Client: How does a binder cover a surface that mixes greasy side chains with charges and exposed backbone, when every buried polar group must give up its water? My target is an aldehyde-activating protein from Hyphomicrobiales, possibly one domain of it.

Target: METETAGIAASGATGGCLCGAVRFVVAGPIGPAAYCHCSDCRRTTGSAFNVSIGVPVTSFALLSGTPKGFTATAESGNALTRHFCPDCGAPLYTSSPHHPDRIFVKAGAFDDHAVVAPAHQSWMRSRVAWAGIDPDLPAYDRDRPAESGA

Starting 92-residue minibinder: QKFDLSDLSPKEMITEMEEMVAKAIAELRREHGASLDPKKMREIQERFKKAFDKGKEKFVADADDDDSNSEKFKEFVKEIEEEIEEIEELLN

Predicted starting complex, target first:
């Protein structure tokens, strides 16, 4: 197979749930990812932490299936809707009225895991002791300060 | 230009269909992004999702014939190209 799909690499990545019922694409460059160590993230991923990537809503498209949503107040105080496959339960992305122009895609939902590169971590105050992570990543005790100030 | 479908599994063909849609959306964003609001982009994305769901469902229905799957893939490519043309006309 010689022909490279360079257009997809330049345009982003594909992903979905475990069972294949829900599929999506991110039609654009994949930016840096963030760890979140808050307790809600542990409960909803079943892992020590969550890793996700914020993307513009205009670059995200569902192609197959319709995720189910669950809305709750996050530890930050903001409403969050967590979207997951209704058939297999796999978490896929989150949305919030606080960030109406962005969706936060779960790193584990991408088909090509190499598109994900973590750049910082938040809610370190809630991390579990058995989670080994890169100590050199920028780390925040709670939410990362607003990106507009960066 | 022409896909070599002889070595692709049905799952790989579906992935190629997904990548084609991602490329189409990325190009529309690149060409029109400064003038497209999020509502318009969601409508465009919903048009592509509808076309993809329809094409994928036909593909699965004919899955027990390899030549039929290749023809359904080519038909899907044509349908997506038509959808792009219609969207471009709506966007001027």
């Amino acid at each position: 197979m010689e022909t490279e799909t360079a257009g997809i690499a330049a345009s982003g990545a594909t992903g979905g749930c475990l069972c294949g019922a829900v599929r999506f694409v991110v039609a654009g460059p994949i930016g840096p990812a963030a760890y979140c160590h808050c307790s809600d993230c542990r409960r909803t991923t079943g892992s020590a932490f969550n890793v996700s990537i914020g993307v513009p809503v205009t670059s995200f498209a569902l192609l197959s299936g319709t995720p189910k949503g669950f809305t709750a107040t996050a530890e930050s105080g903001n409403a969050l809707t967590r979207h997951f496959c209704p058939d297999c339960g796999a978490p896929l992305y989150t949305s919030s009225p606080h960030h109406p122009d962005r969706i936060f895609v779960k790193a584990g939902a991408f088909d090509d895991h190499a598109v994900v590169a973590p750049a910082h971590q938040s809610w370190m105050r809630s991390r579990v002791a058995w989670a080994g992570i890169d100590p050199d990543l920028p780390a925040y005790d709670r939410d990362r300060p607003a990106e507009s100030g960066a | 230009q022409k896909f070599d479908l002889s070595d692709l599994s049905p799952k790989e063909m579906i992935t190629e269909m997904e990548e084609m849609v991602a490329k189409a959306i990325a190009e529309l964003r690149r060409e029109h992004g400064a003038s497209l609001d999020p509502k318009k982009m969601r409508e465009i994305q919903e048009r592509f999702k509808k076309a993809f769901d329809k094409g994928k469902e036909k593909f699965v229905a004919d899955a027990d014939d390899d030549d039929s799957n290749s023809e359904k893939f080519k038909e899907f490519v044509k349908e997506i190209e038509e959808e792009i043309e219609e969207i471009e006309e709506l966007l001027n």

Consultant: The structures here are computed, and each change in binding reflects a model's assessment of the interface rather than a measurement. On binder helix 1, E18 forms a salt bridge with target R23, and R29 hydrogen-bonds to target T58 and the A27 backbone. On helix 2, Q45 hydrogen-bonds to the target backbone at T58 and F60. Binder V21, K49 and F52 gather around target L63. Each candidate is compared with the template, the best design so far.

Client: What comes of swapping the binder's E to Q at position 18 and P to T at position 38?

Consultant: That candidate is predicted to bind far worse. Glutamine removes the charge paired with target R23, while threonine replaces a proline resting on target T58. The model cannot place the binder reliably. The lost salt bridge is a plausible cause, though the swaps are not separated.

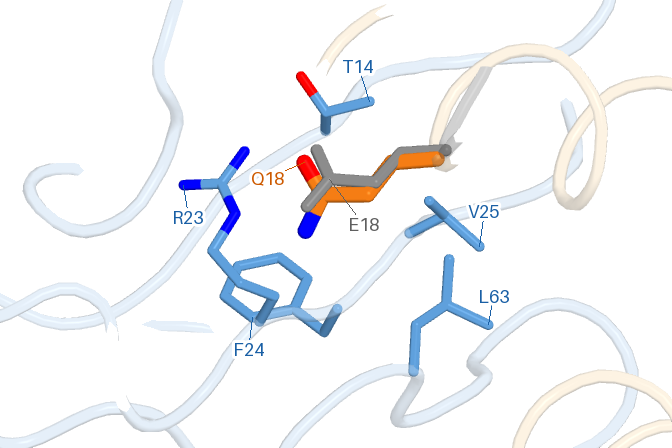
E to Q at position 18, overlaid on the template's pose, with the old side chain gray, the new one orange and target residues including R23 and L63 blue. Each close-up shows one of several predicted models, with close polar atoms joined by dashes; the discussion ignores those that don't recur across predictions.

Client: And E to L at position 18, E to D at 19, K to R at 23 and M to K at 41?

Consultant: A large predicted loss, with no dependable arrangement of the complex. Leucine cannot pair with target R23, and lysine puts a charge where methionine lay against target T58. Either could matter. Binder positions 19 and 23 only graze the target in the template.

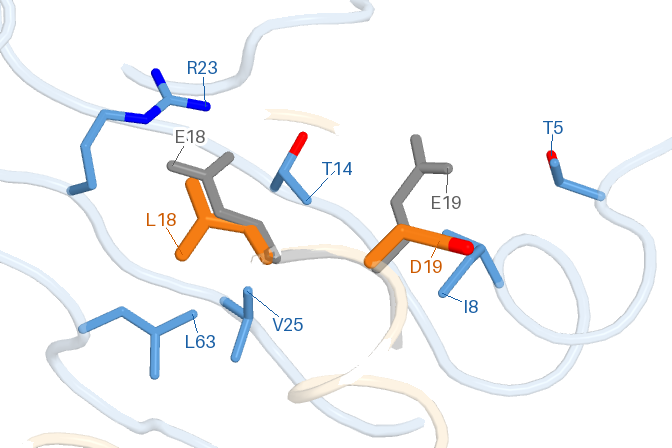
E to L at position 18 and E to D at 19, overlaid on the template's pose near target T14, R23 and L63.

Client: What about E to L at position 16, R to L at 29, Q to A at 45 and E to K at 86?

Consultant: It ranks far worse, and its placement is uncertain. Leucine and alanine side chains cannot make the hydrogen bonds that binder R29 and Q45 offer target A27, T58 and F60. They are likelier causes than the swaps at 16 and 86, positions without lasting target contact.

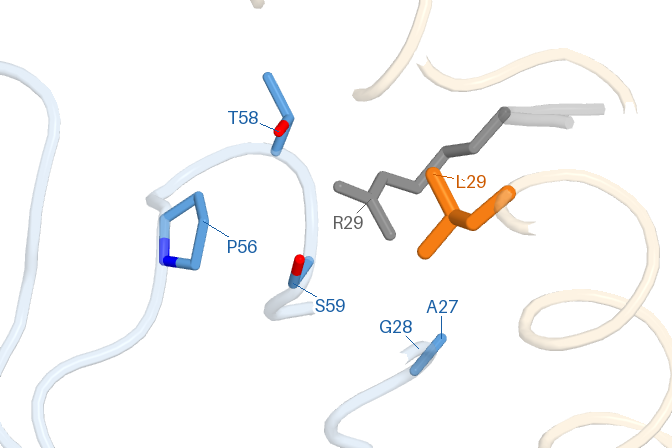
R to L at position 29, beside target A27, T58 and S59.

Client: How about K to Q at position 2 with E to K at 19?

Consultant: This candidate is predicted to bind better and becomes the template. Position 2, in a loop, still makes no regular contact, and 19, on helix 1, brushes target T14 before and after. Binder K49 loses its contact with target L62. The contacts do not explain the gain.

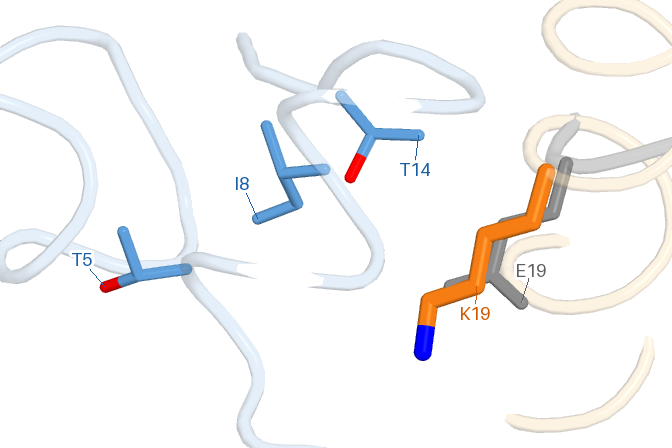
E to K at position 19, near target T5, I8 and T14.

Client: What does K to L at position 49 do?

Consultant: It brings a large predicted loss. In the template, this helix 2 lysine lies against target L63 and hydrogen-bonds to its backbone. With leucine, no convincing complex emerges. Leucine is greasy but shorter and has no side-chain donor, suggesting that this position needs reach and a polar tip.

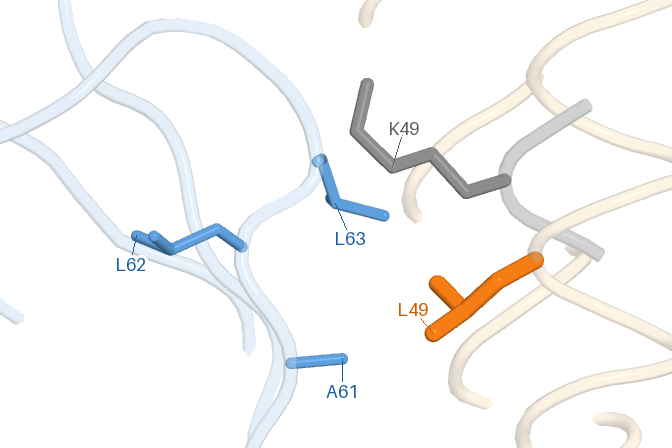
K to L at position 49, beside target A61, L62 and L63.

Client: Take E to R at position 18, A to V at 26, R to P at 29 and D to P at 53.

Consultant: That ranks far worse, without a trustworthy placement. The new arginine would face target R23, valine adds bulk against target S11 and A27, and proline at 29 removes a hydrogen bond to the A27 backbone. Binder D53 only skims target L63, but prolines can disrupt both helices, so the blame is hard to assign.

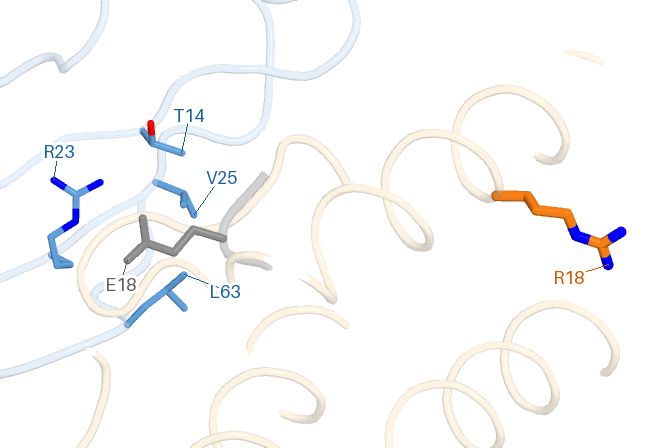
E to R at position 18, overlaid on the template's pose near target R23, V25 and L63.

Client: And E to R at position 18 with I to L at 25?

Consultant: Predicted binding is far worse, and the model settles on no clear complex. Leucine reshapes the side chain touching target A27 while keeping it hydrophobic. Reversing the charge opposite target R23 seems the more disruptive swap.

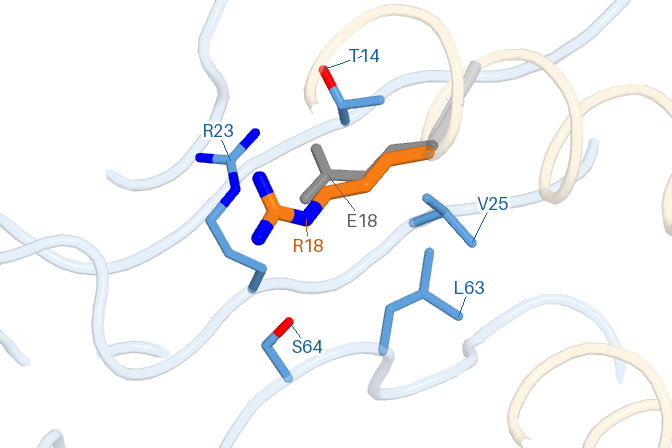
E to R at position 18, superimposed on the template's pose beside target R23, L63 and S64.

Client: What happens with Q to N at position 45 and F to A at 52?

Consultant: The predicted loss is large, and the new contacts are unresolved. Asparagine keeps the amide but may be too short to reach the target backbone at T58 and F60. Alanine removes the ring covering target L63. Either helix 2 swap could be responsible.

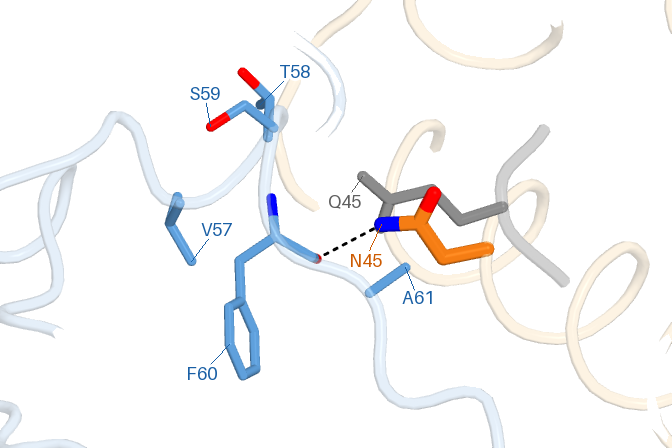
Q to N at position 45, near target T58, F60 and A61.

Client: What about M to V at position 20?

Consultant: It ranks better and is carried forward. Neither residue at this helix 1 position consistently touches the target, but binder T15 now meets target T14, and binder A22 meets target A27. The effect may be indirect, through how the helix sits.

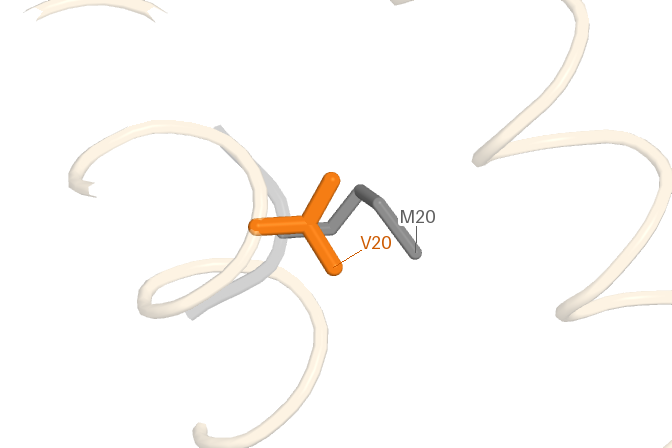
M to V at position 20, with no target residue close enough to draw.

Client: And E to L at position 85?

Consultant: Predicted binding is about the same, so the template stays. This helix 3 position is off the interface with either side chain. Binder A22 loses its contact with target A27, at no evident cost.

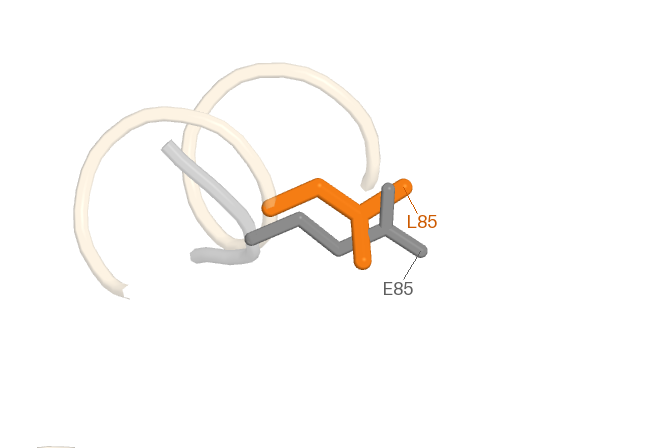
E to L at position 85, with no target residue in drawing range.

Client: How do P to I at position 38 and K to R at 49 fare?

Consultant: They give a predicted gain, and both enter the template. Isoleucine keeps the proline's contact with target V57 and adds D101. Arginine stays against target L63, extends to S64 and hydrogen-bonds to the G65 backbone. That fits a preference for a long donor at 49, although neither swap can take sole credit.

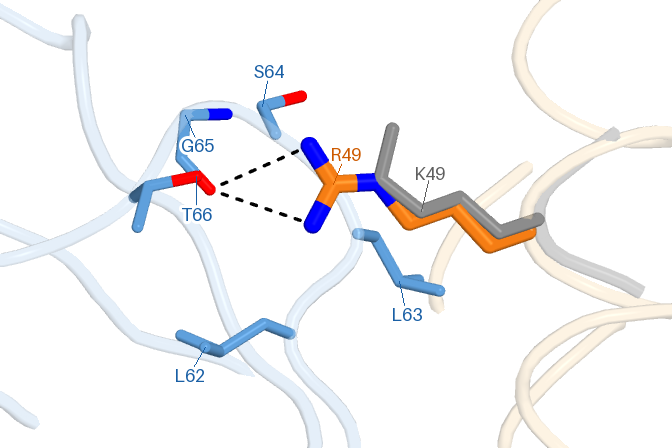
K to R at position 49, beside target L63, S64 and G65.

Client: What does E to R at position 18 do alone?

Consultant: It is predicted to bind far worse, with no reliable docking. Glutamate lies against target R23 and L63 and pairs with the R23 charge. Target D111 is nearby and might seem to welcome an arginine, but the result suggests that complementing R23 matters more.

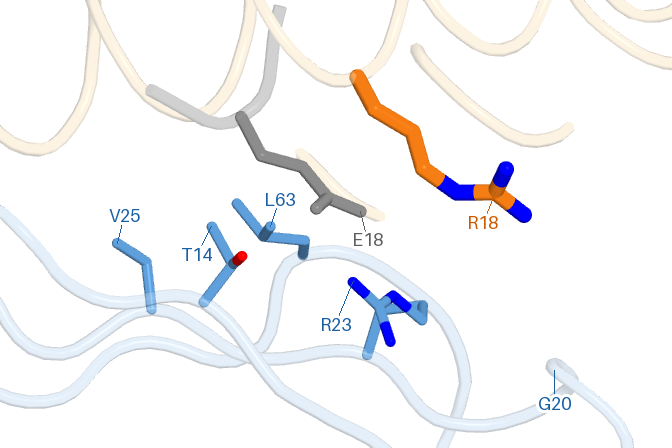
E to R at position 18, overlaid on the template's pose near target T14, R23 and L63.

Client: And E to Q at position 27?

Consultant: It ranks about level and is not kept. Neither side chain engages the target from this spot on helix 1. Binder I38 loses target D101, and binder Q45 loses its bond to the target T58 backbone, so those particular contacts appear dispensable here.

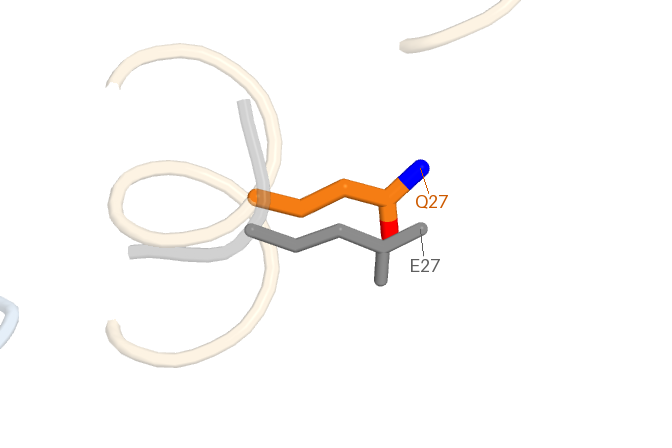
E to Q at position 27, with no target residue near enough to show.

Client: What about E to Q at position 81?

Consultant: The prediction is essentially unchanged, and the template stands. This helix 3 residue makes no persistent target contact, whether charged or neutral.

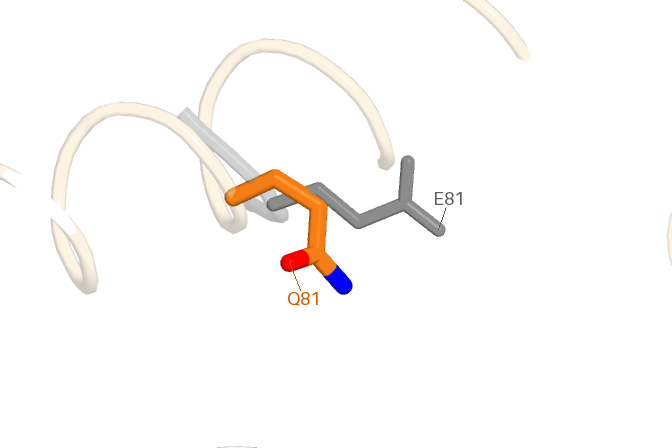
E to Q at position 81, with no target residue close enough to draw.

Client: Consider E to S at position 18, R to W at 42, Q to S at 45 and F to W at 52.

Consultant: That candidate ranks far worse. Binder S18 touches target T14 and hydrogen-bonds to R23, but the salt bridge is gone. Binder S45 loses the backbone bonds, and binder K56 its bond to target S64. Position 42 still only grazes target V57. Binder W52 spreads across target R23, L63 and S64, yet broader coverage apparently cannot replace the lost polar pairings.

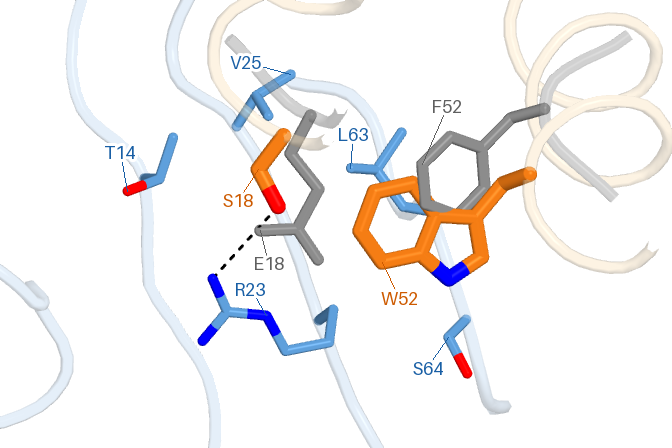
E to S at position 18 and F to W at 52, near target R23, L63 and S64.

Client: What of K to G at position 23, D to T at 37, E to Q at 81 and I to F at 84?

Consultant: A predicted gain, making this the template. Helix 3 now reaches the target's N-terminal loop: binder Q81 lies against target T5 and I8, and F84 offers I8 a hydrophobic ring. Glycine at 23 loosens the contact with target S11 and may make room, since binder K19 now forms a backbone-to-backbone hydrogen bond with S11 and meets target A10 and T14. Position 37 loses a glancing contact with target T58. The swap at 81 is neutral alone, so the gain appears to need at least one of the others.

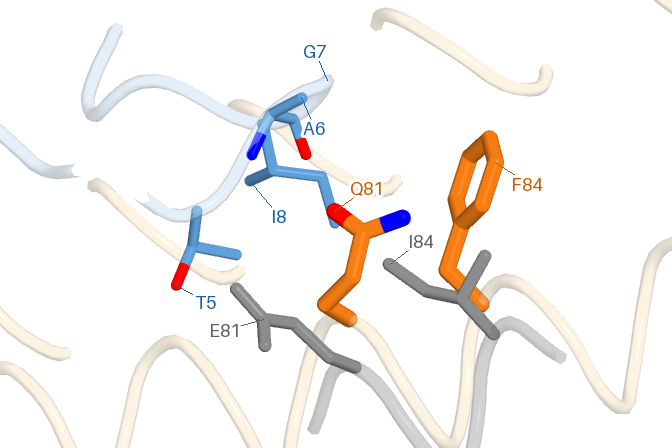
E to Q at position 81 and I to F at 84, beside target T5, A6, G7 and I8.

Client: And F to G at position 3, A to G at 24, R to K at 42 and F to I at 52?

Consultant: It is predicted to bind worse and is dropped. Isoleucine only skims target L63, where phenylalanine sat firmly. Glycine at 24 reduces contact with target I8 and may loosen helix 1, which loses contacts with target T14 and A27. Positions 3 and 42 have little or no contact either way. New contacts at target T58 and L62 apparently do not compensate, though no single swap is isolated.

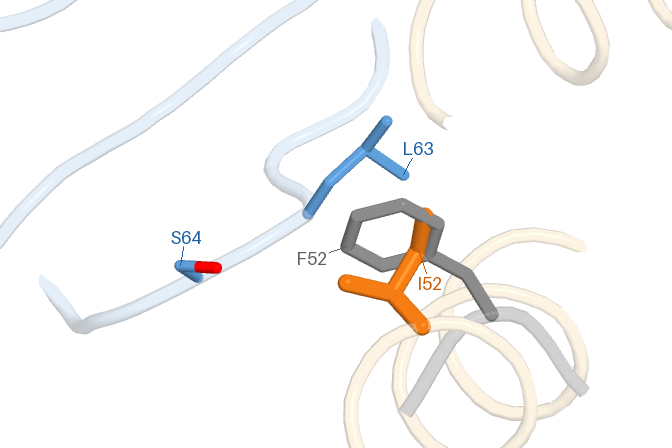
F to I at position 52, beside target L63 and S64.

Client: Which design ranks best overall?

Consultant: The current template, which is predicted to bind far better than the start, with a confidently modelled interface. It carries K to Q at position 2, E to K at 19, M to V at 20, K to G at 23, D to T at 37, P to I at 38, K to R at 49, E to Q at 81 and I to F at 84.

Final design: QQFDLSDLSPKEMITEMEKVVAGAIAELRREHGASLTIKKMREIQERFRKAFDKGKEKFVADADDDDSNSEKFKEFVKEIQEEFEEIEELLN

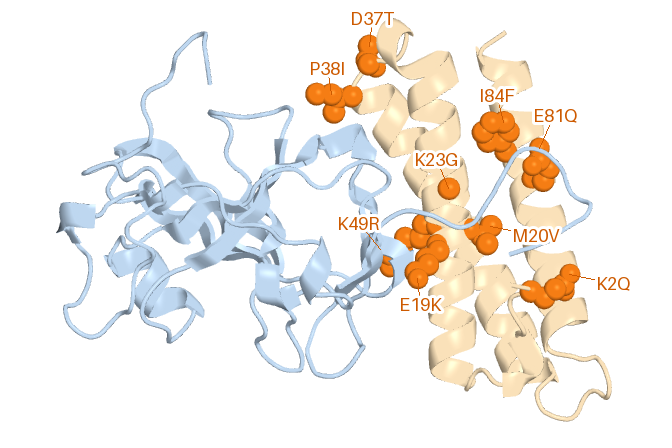
The whole final complex, with the target pale blue, the binder pale orange and side chains that differ from the start as orange spheres.

Client: So what does this target want from a binder?

Consultant: The predictions most clearly favor glutamate at binder position 18, opposite target R23, and a long, positively charged donor at 49, reaching the target backbone around L63 to G65. Single swaps support both.

Combined swaps suggest keeping binder R29 and Q45 for their hydrogen bonds to the target backbone, and an aromatic F52 beside binder V21 on target L63. Predicted gains also accompany a hydrophobic I38 against target V57, and binder G23, Q81 and F84 together along the target loop around I8. Valine at 20 is favored too, and in the final design it touches target A10.

The predictions argue against reversing the charge at 18 or putting leucine at 49. Less directly, they disfavor neutralizing 18, shortening 45, removing the ring at 52 and introducing prolines into the contacting helices.